# Substitutions in a nanobody against Bacillus GTP pyrophosphokinase

The target is GTP pyrophosphokinase from Bacillus: MTKEIVQIVKEEIKKAEGYPLLQKAIQIAFEAHEGQTDKGGNPYILHPLHVMNQLEMIDEKIVGVLHDTKEDAGLTDEFFRSEGFPERIIQGIDSVTRRHDETYMGFIKRSSKDKLGHKVKKEDILHNMDSSRIPVITEEHVSLQKRYQKGLDFLNQAEGMKLE

The starting nanobody, numbered sequentially rather than by an antibody scheme, is: DVQLVESGGGLVQPGGSLRLSCAASGFTSEVLAMGWFRQAPGKEREFIGAIIWRNGRTFYAVSVKGRFTISRDNSKNTLYLQMNSLRPEDTAVYYCAAAARLSLTKTNYDYWGQGTLVTVSS

Here is the predicted structure of the unmutated complex.
């Protein structure tokens, strides 16, 4: 992990002053994703931080920054419980963690049923769809964009129905 | 396909130390983390700590932080739990567990050992 990334994470923790659970979540995410990189070779922690920073409510930010820690690092509900996270946060993280035998749309539908999961998954999809992160567009990339768009469309439609 | 065997349990006096080992066989690249759990008679299984296999980062339950240390030997696929300053309430069966991407449960721990008994008694 570079000195620049450590400084970015320290600044995010400083911004979360007054919210101890959010500060803890940022630290956990940093440690869980250490040594992990995205397709462009950038430190993976930058994606959870981006998702977190697109969300306004503290519970949403916590789920957002932790959303890949179960899937990518094997952290568990028991771990989060032992760290003092309330069940609503643990359920939110679970709602955005894909299960092994789950279809993509099945996963999106499950995420949408959780209040925190819905918002976090929407921002996650938007960041994954950000084409400025990819210098060369391939057939595989175009196919993934179509899947992401389908998931995003579902979340937007479900959002309108639930909020009424 | 991952098999876990704990060893090193026994009887120890309060304030003493004990080192548990967990030998893993059939270890695959799909293992994300390994951890330690314990269960006292009549109680629910309790998380002790875990190590993320990619980067060696360790996480501990508050009840054992500062007293217990998790380490590993990658060349032997062996997980260790060093337990110091043991107390009677640490008496339990201790289990080694591994988390993989193949889990369908909330715990994400797919593979479990049979356990090793630790008794802390004066």
């Amino acid at each position: 992990m570079t000195k620049e990334i450590v400084q970015i994470v320290k600044e995010e923790i400083k911004k979360a002053e007054g919210y101890p659970l959010l500060q803890k979540a940022i630290q956990i995410a940093f440690e869980a994703h250490e040594g992990q990189t995205d397709k462009g070779g950038n430190p993976y922690i930058l994606h959870p931080l981006h998702v977190m920073n697109q969300l306004e409510m503290i519970d949403e930010k916590i789920v957002g920054v932790l959303h890949d820690t179960k899937e990518d690092a094997g952290l568990t509900d028991e771990f989060f419980r032992s760290e003092g996270f309330p069940e609503r946060i643990i359920q939110g993280i679970d709602s955005v963690t894909r299960r092994h035998d789950e279809t993509y749309m099945g996963f999106i539908k499950r995420s949408s049923k959780d209040k925190l999961g819905h918002k976090v998954k929407k921002e996650d999809i938007l960041h994954n769809m950000d084409s400025s992160r990819i210098p060369v567009i391939t057939e595989e990339h175009v196919s993934l964009q179509k899947r992401y768009q389908k998931g995003l469309d579902f979340l937007n439609q479900a959002e309108g129905m639930k909020l009424e | 396909d991952v098999q876990l065997v704990e060893s090193g349990g026994g009887l120890v006096q309060p304030g003493g130390s004990l080192r548990l080992s967990c030998a893993a066989s059939g270890f695959t690249s799909e293992v994300l983390a390994m951890g330690w759990f314990r269960q006292a008679p009549g109680k629910e299984r309790e998380f002790i700590g875990a190590i993320i296999w990619r980067n060696g980062r360790t996480f501990y339950a508050v009840s054992v932080k500062g007293r217990f240390t998790i380490s590993r030997d990658n060349s032997k696929n062996t997980l260790y739990l060093q337990m110091n300053s043991l107390r009677p309430e640490d008496t339990a069966v201790y289990y080694c567990a591994a988390a993989a991407r193949l889990s369908l449960t909330k715990t994400n721990y797919d593979y479990w050992g049979q356990g090793t008994l630790v008794t802390v008694s004066s």

All structures and outcomes described here come from computational predictions of the binding interface, not from measurements.

## Trial 1: L104→G

If we introduce L104→G in the binder's CDR3, should we expect an improvement? Yes, better binding is predicted.

L104 rests against target H100, whereas glycine, with no side chain, only grazes target R99 and H100. The leucine may fit poorly beside these polar residues, although the contacts alone do not explain the gain. G104 is kept in the parent sequence, the best design so far, on which each new trial is built and against which it is judged.

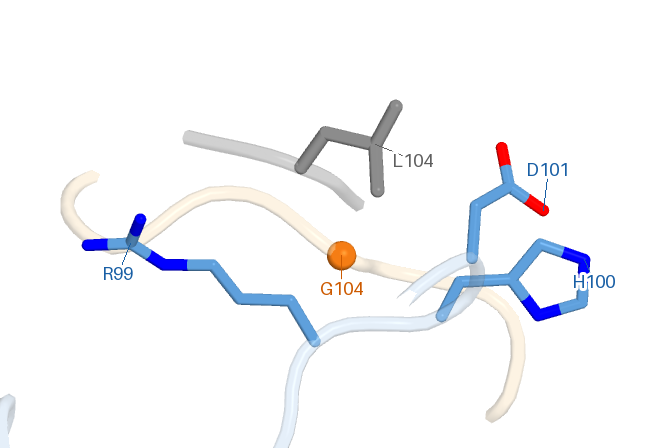
L104→G beside target R99, H100 and D101, with the old side chain in gray, the new residue in orange and the target's residues in blue. These views use one predicted model apiece and draw its polar contacts as dashes; the discussion ignores those that don't recur across predictions.

## Trial 2: T107→S

Is the T107→S variant predicted to be the better binder? No, it is predicted to be comparable.

In CDR3, T107 only brushes target K70, and serine has a similarly faint contact with target T76. The substitution keeps a hydroxyl and removes a methyl group that appears to contribute little. The parent sequence keeps T107.

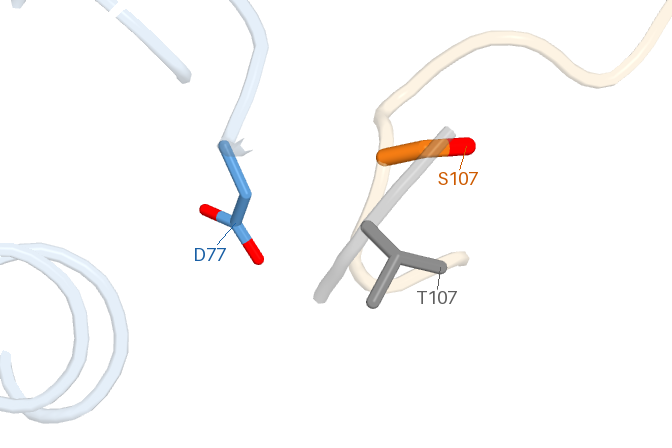
T107→S, shown with target D77.

## Trial 3: A33→W

Does A33→W reduce the binder's predicted affinity for the target? Yes, it does.

The small A33 of CDR1 sits against target G74. Tryptophan spreads across target D72, A73 and G74, and binder F59 gains a contact with target A32. The design fares worse despite these additions, perhaps because such a large ring is hard to accommodate close to the target's backbone and its charged D72. Alanine stays.

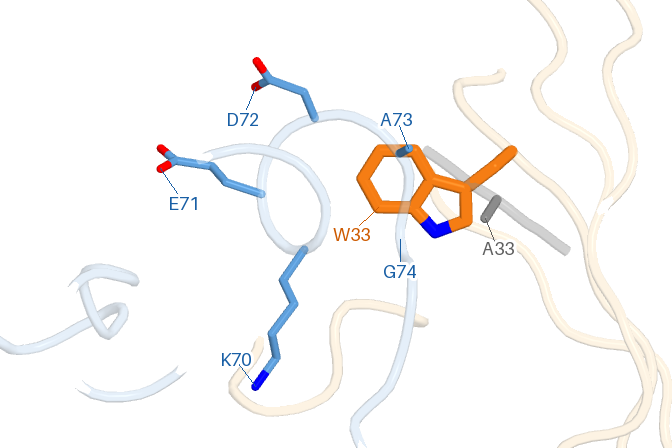
A33→W alongside the target stretch from K70 to G74.

## Trial 4: I52→V

Is there any binding benefit from I52→V in CDR2? Yes, a benefit is predicted.

I52 lies against target A73 and L75. Valine, one carbon smaller, keeps only the A73 contact, while binder F59 now also reaches target A32. A plausible reading is that valine preserves a branched, hydrophobic surface while leaving its neighbors more room to settle. V52 joins G104 in the parent sequence.

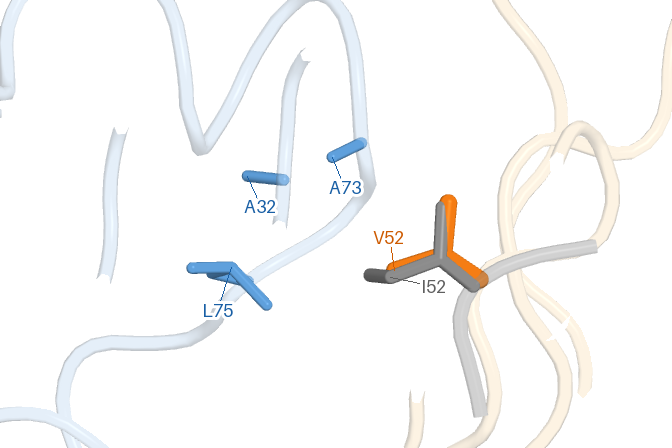
I52→V among target A32, A73 and L75.

## Trial 5: N108→P

What is the verdict on N108→P: a help, a hindrance, or neither for predicted binding? Neither, really.

N108 in CDR3 forms a hydrogen bond to the backbone of target K70, and proline makes no lasting contact with the target. Either that bond is worth little or proline's stiffening of the loop offsets its loss; the contacts cannot tell us which. N108 is retained.

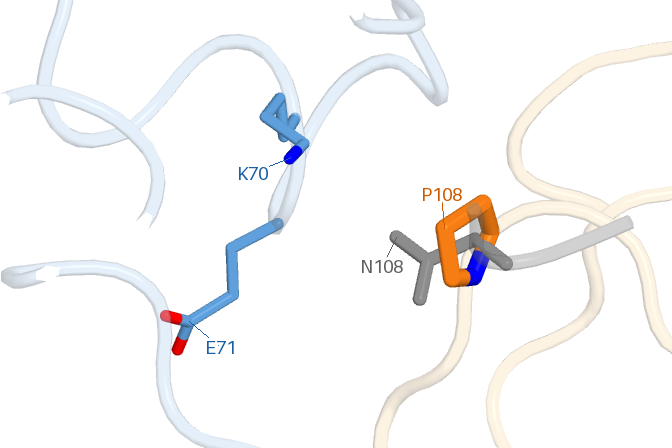
N108→P next to target K70 and E71.

## Trial 6: S103→Y

Should we expect the binder to improve with S103→Y? No, expect a decline.

S103 in CDR3 makes only glancing contact with target H100, while tyrosine lies against both H100 and R98. Binder R54 also picks up target G35. These gains do not account for the decline, though fitting a bulky ring here may strain the loop. The parent sequence keeps serine.

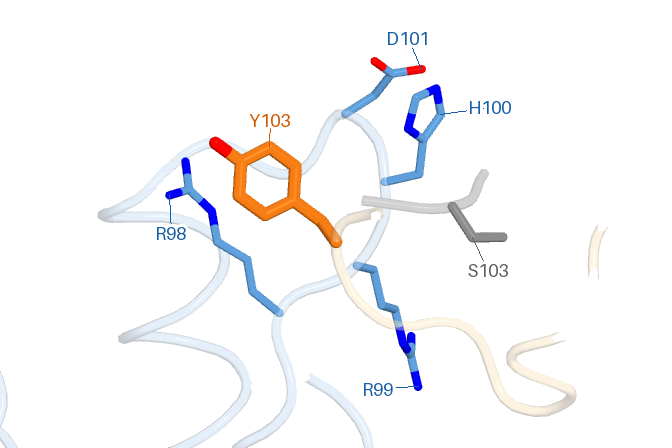
S103→Y with target R98, R99, H100 and D101, the old binder superimposed on the new pose.

## Trial 7: R57→S

Is the R57→S variant predicted to bind better than the parent sequence? No, it is predicted to be worse.

R57 in CDR2 forms salt bridges with target E31 and E34. Serine still touches E31 and makes a hydrogen bond to its backbone, but both salt bridges disappear. A short, neutral side chain seems a poor replacement for a long, positive one that can pair with two glutamates. R57 stays.

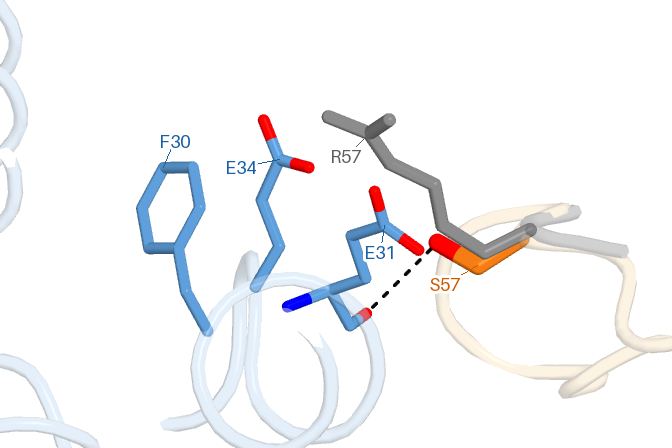
R57→S near target F30, E31 and E34.

## Trial 8: Y109→N

Does Y109→N lower the predicted affinity? No, it leaves it about as it is.

Y109 in CDR3 hydrogen-bonds to the backbone of target G74 and leans on target T76. Asparagine holds no consistent contact, and binder F59 loses target A32. However, binder A33 gains target G74, binder F37 gains target E78, and binder R101 bonds to the backbone of target E71. These shifts may balance the losses. Y109 remains in the parent sequence.

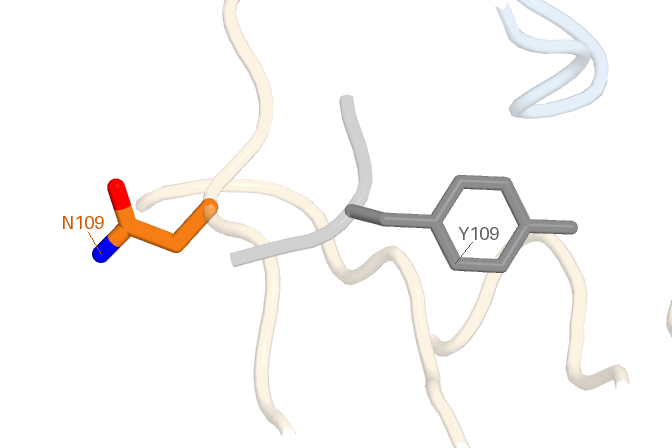
Y109→N with the old binder superimposed on the new pose and no target residue near enough to be drawn.

## Trial 9: N55→K

Does N55→K bring any binding benefit? None; it is a predicted liability.

N55 in CDR2 hydrogen-bonds to the backbone of target E31 and E34. Lysine lies along target E34 and G35 without either bond. Binder R54 gains a contact with G35, but binder R57 loses its salt bridge to E31. Extra positive charge looks attractive beside two glutamates, yet this position appears to need a short amide that fits the backbone. Asparagine is kept.

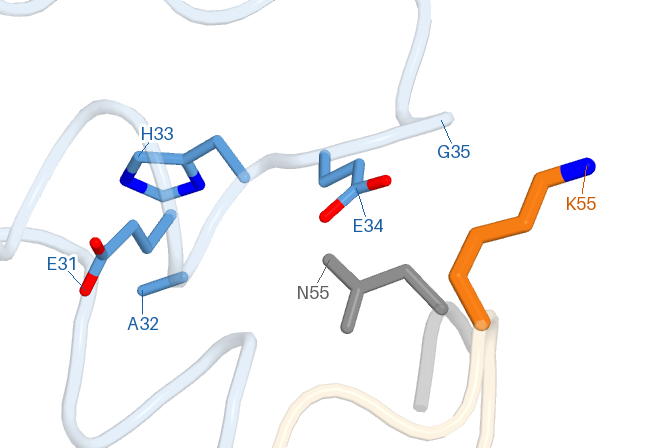
N55→K beside the target segment from E31 to G35.

## Trial 10: G104→A

Is G104→A expected to help binding, hinder it, or do neither? Neither, in the prediction.

Like glycine, alanine scarcely reaches target H100. Nearby, binder L102 and S103 gain contacts with H100, and the backbone of binder K106 bonds to target K70, without a net benefit. Since a methyl group is tolerated, glycine's unusual flexibility is probably not essential here. The parent sequence keeps G104.

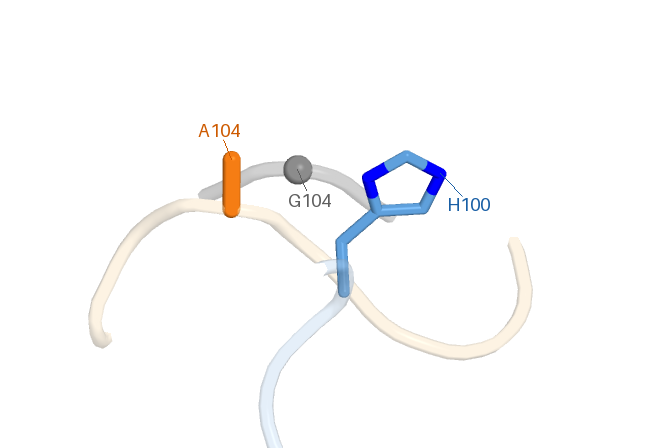
G104→A, shown with target H100.

## Trial 11: F59→V

If we introduce F59→V, should we expect a better binder? No, expect a large decline.

F59 in CDR2 touches target I28, E31, A32, L75 and F79, a mostly hydrophobic patch that joins two separate stretches of the chain. With valine, the binder cannot be placed reliably on the target, so its new contacts are unknown. The aromatic ring probably anchors the interface by spanning a surface that valine is too small to cover. F59 stays.

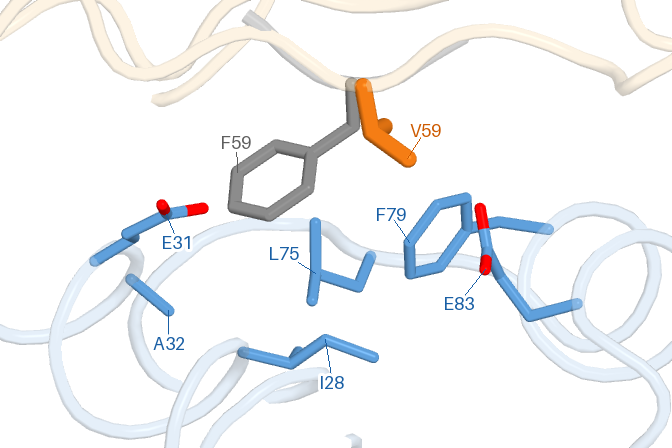
F59→V with target I28, E31, A32, L75, F79 and E83, the variant superimposed on the earlier design's pose.

## Trial 12: R54→I

Is the R54→I variant predicted to be the stronger binder? No, it is predicted to be weaker.

R54 in CDR2 hydrogen-bonds to the backbone of target A32, E34 and D72 and rests on target Q36. Isoleucine only skims target E34, G35 and Q36. Its side chain is shorter and cannot donate hydrogen bonds, which likely makes it a poor partner for this exposed backbone. Arginine is retained.

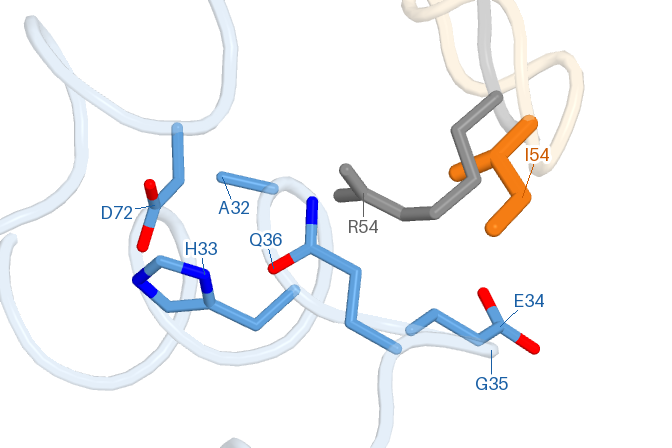
R54→I near target A32, E34, G35, Q36 and D72.

## Trial 13: L32→N

Does L32→N in CDR1 reduce the binder's predicted affinity? No, it raises it.

In the parent sequence, binder L32 lies against target D72. Asparagine keeps that contact and adds a hydrogen bond to the backbone of target E71. Farther away, the backbone of binder framework residue V62 gains a bond to target S82. An amide of roughly leucine's size seems better suited to this acidic surface than a hydrocarbon. N32 is carried forward with V52 and G104.

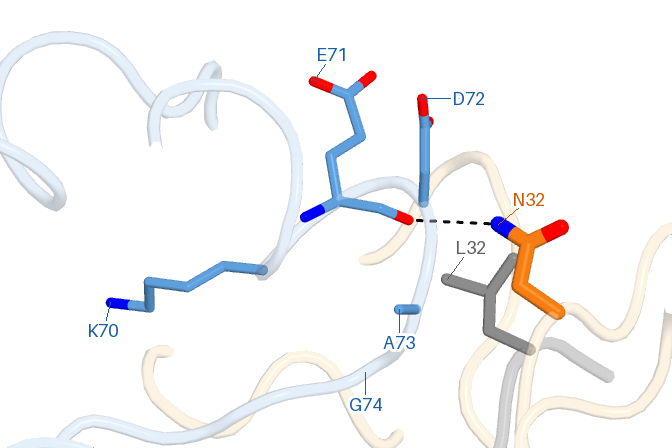
L32→N alongside target K70, E71, D72, A73 and G74.

## Trial 14: Y109→I

Is any binding benefit expected from Y109→I? No, the substitution is a predicted liability.

Y109 now rests on target G74 and T76 and hydrogen-bonds to the G74 backbone. Isoleucine keeps only T76. Binder F47 also loses target T76, and binder V62 loses its bond to target S82. New contacts from binder N32, A33 and F37 apparently fail to compensate, so tyrosine stays.

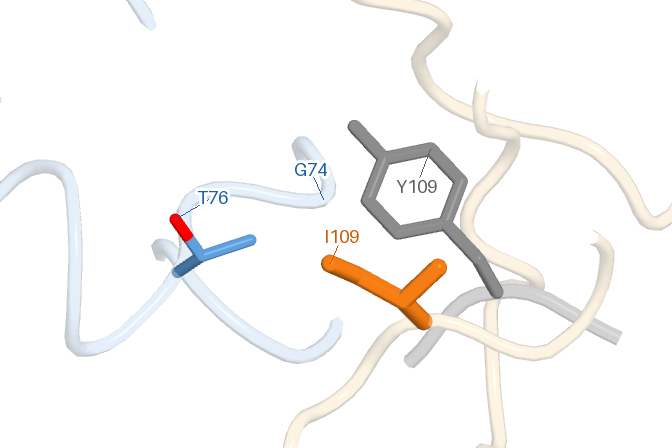
Y109→I beside target G74 and T76.

## Trial 15: Y109→H

How should we judge Y109→H for predicted binding: a help, a hindrance, or neither? A hindrance, and a large one.

Histidine is aromatic and can form hydrogen bonds, but it has less reach than tyrosine. It hardly meets target G74 and T76, and the bond to G74 is gone, as is the one between binder V62 and target S82. No new contacts appear elsewhere, which may be why the drop is so steep. The parent sequence is unchanged.

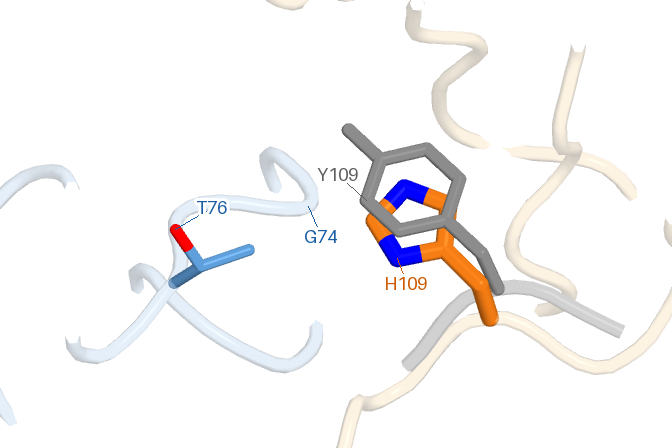
Y109→H, shown with target G74 and T76.

## Trial 16: Y109→S

Would we expect Y109→S to improve the binder? No, a decline is expected.

Serine gives up target G74 and T76 and only brushes target H100. Binder A33, F37 and R101 gain the same contacts as with Y109→N, while binder F47, F59 and V62 lose their links to target T76, A32 and S82, respectively. Y109 is kept.

The neutral result for Y109→N comes from an earlier parent sequence, with L32 and no V62 bond to lose. Tyrosine may therefore matter more once N32 is present, although asparagine at 109 is untested in that setting.

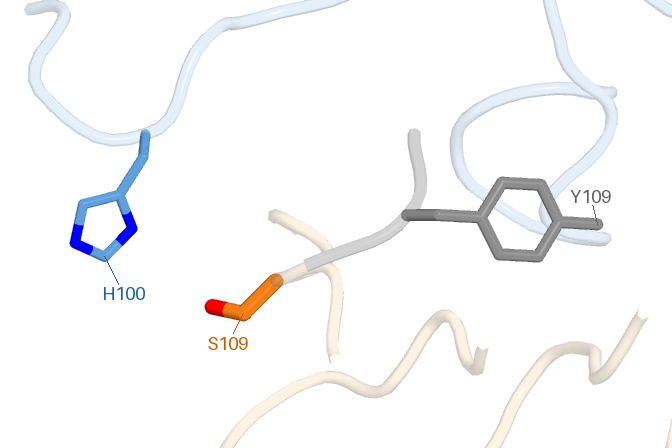
Y109→S with target H100, the old binder superimposed on the new pose.

## Trial 17: G104→H

Is the G104→H variant predicted to be the better binder here? No, the two are predicted to be comparable.

Where glycine only grazes target R99 and H100, histidine sits against H100 and hydrogen-bonds to it. Binder R101 adds a salt bridge with target E71, and binder L102 meets target R98 and H100. Why these bring no gain is unclear from the contacts. Because histidine is tolerated, size alone is unlikely to explain leucine's poorer showing at this position. G104 stays.

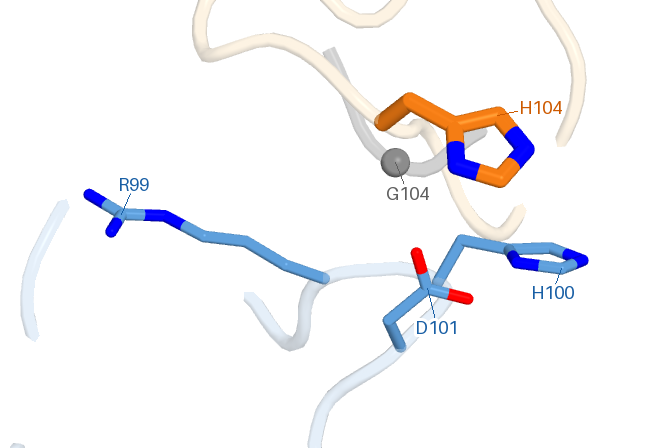
G104→H next to target R99, H100 and D101.

## Trial 18: L102→Y

Does L102→Y weaken the predicted binding? No, it leaves it much the same.

L102 in CDR3 hydrogen-bonds to target H100 through its own backbone. Tyrosine preserves this, adds a backbone-to-backbone bond with H100, and lies against target E71 and R98. Binder K65 also gains a salt bridge with target E83. The useful contact may be the backbone one, which either residue can supply. The parent sequence keeps L102.

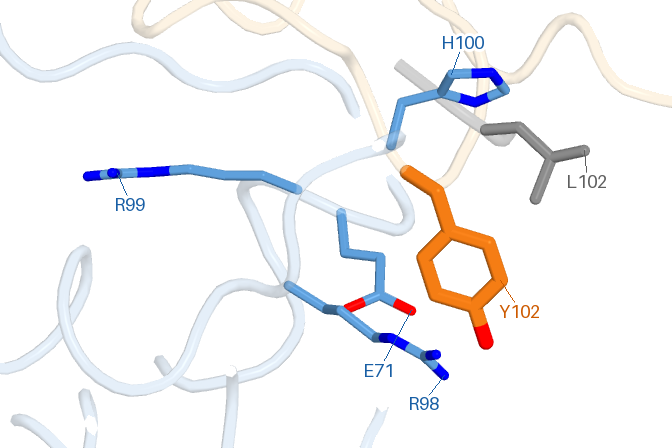
L102→Y among target E71, R98, R99 and H100.

## The design with L32→N, I52→V and L104→G

The best design overall carries these three substitutions: DVQLVESGGGLVQPGGSLRLSCAASGFTSEVNAMGWFRQAPGKEREFIGAIVWRNGRTFYAVSVKGRFTISRDNSKNTLYLQMNSLRPEDTAVYYCAAAARLSGTKTNYDYWGQGTLVTVSS

It is predicted to bind far better than the starting nanobody, and its interface is modelled with confidence.

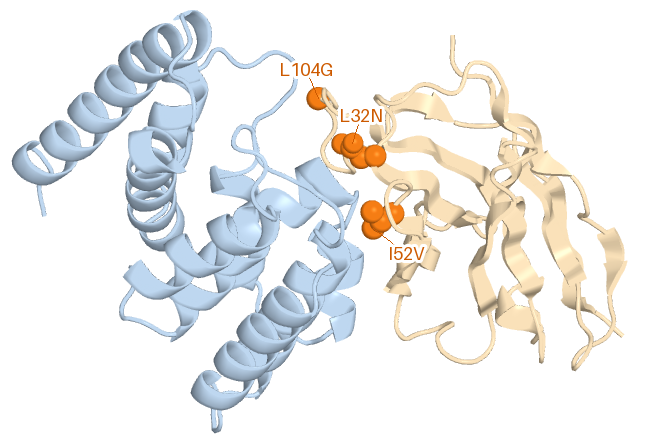
The whole final complex, with the target in pale blue, the binder in pale orange and the L32→N, I52→V and L104→G substitutions as orange spheres.

## What this target wants from a binder

The predictions favor an interface carried largely by CDR2. Binder F59 supplies an aromatic ring for the patch around target I28, L75 and F79, with a compact hydrophobic valine at binder position 52. Binder R54 and N55 provide hydrogen bonds to the target's backbone between E31 and E34, and binder R57 provides the positive charge for those two glutamates.

Along target E71 to T76, the predictions favor a polar amide at binder position 32, a small residue at 33 and tyrosine at 109, at least alongside N32. Near target H100, glycine, alanine and histidine serve about equally at binder position 104, while leucine does less well. The substitutions tried at binder positions 102, 107 and 108 make little difference.

The changes to avoid in the binder, on these predictions, are shrinking F59, giving up the polar interactions of R54, N55 or R57, and placing large rings at 33 or 103. Additional contacts alone do not reliably improve predicted binding; a match in size and chemistry to the local target surface appears to matter more.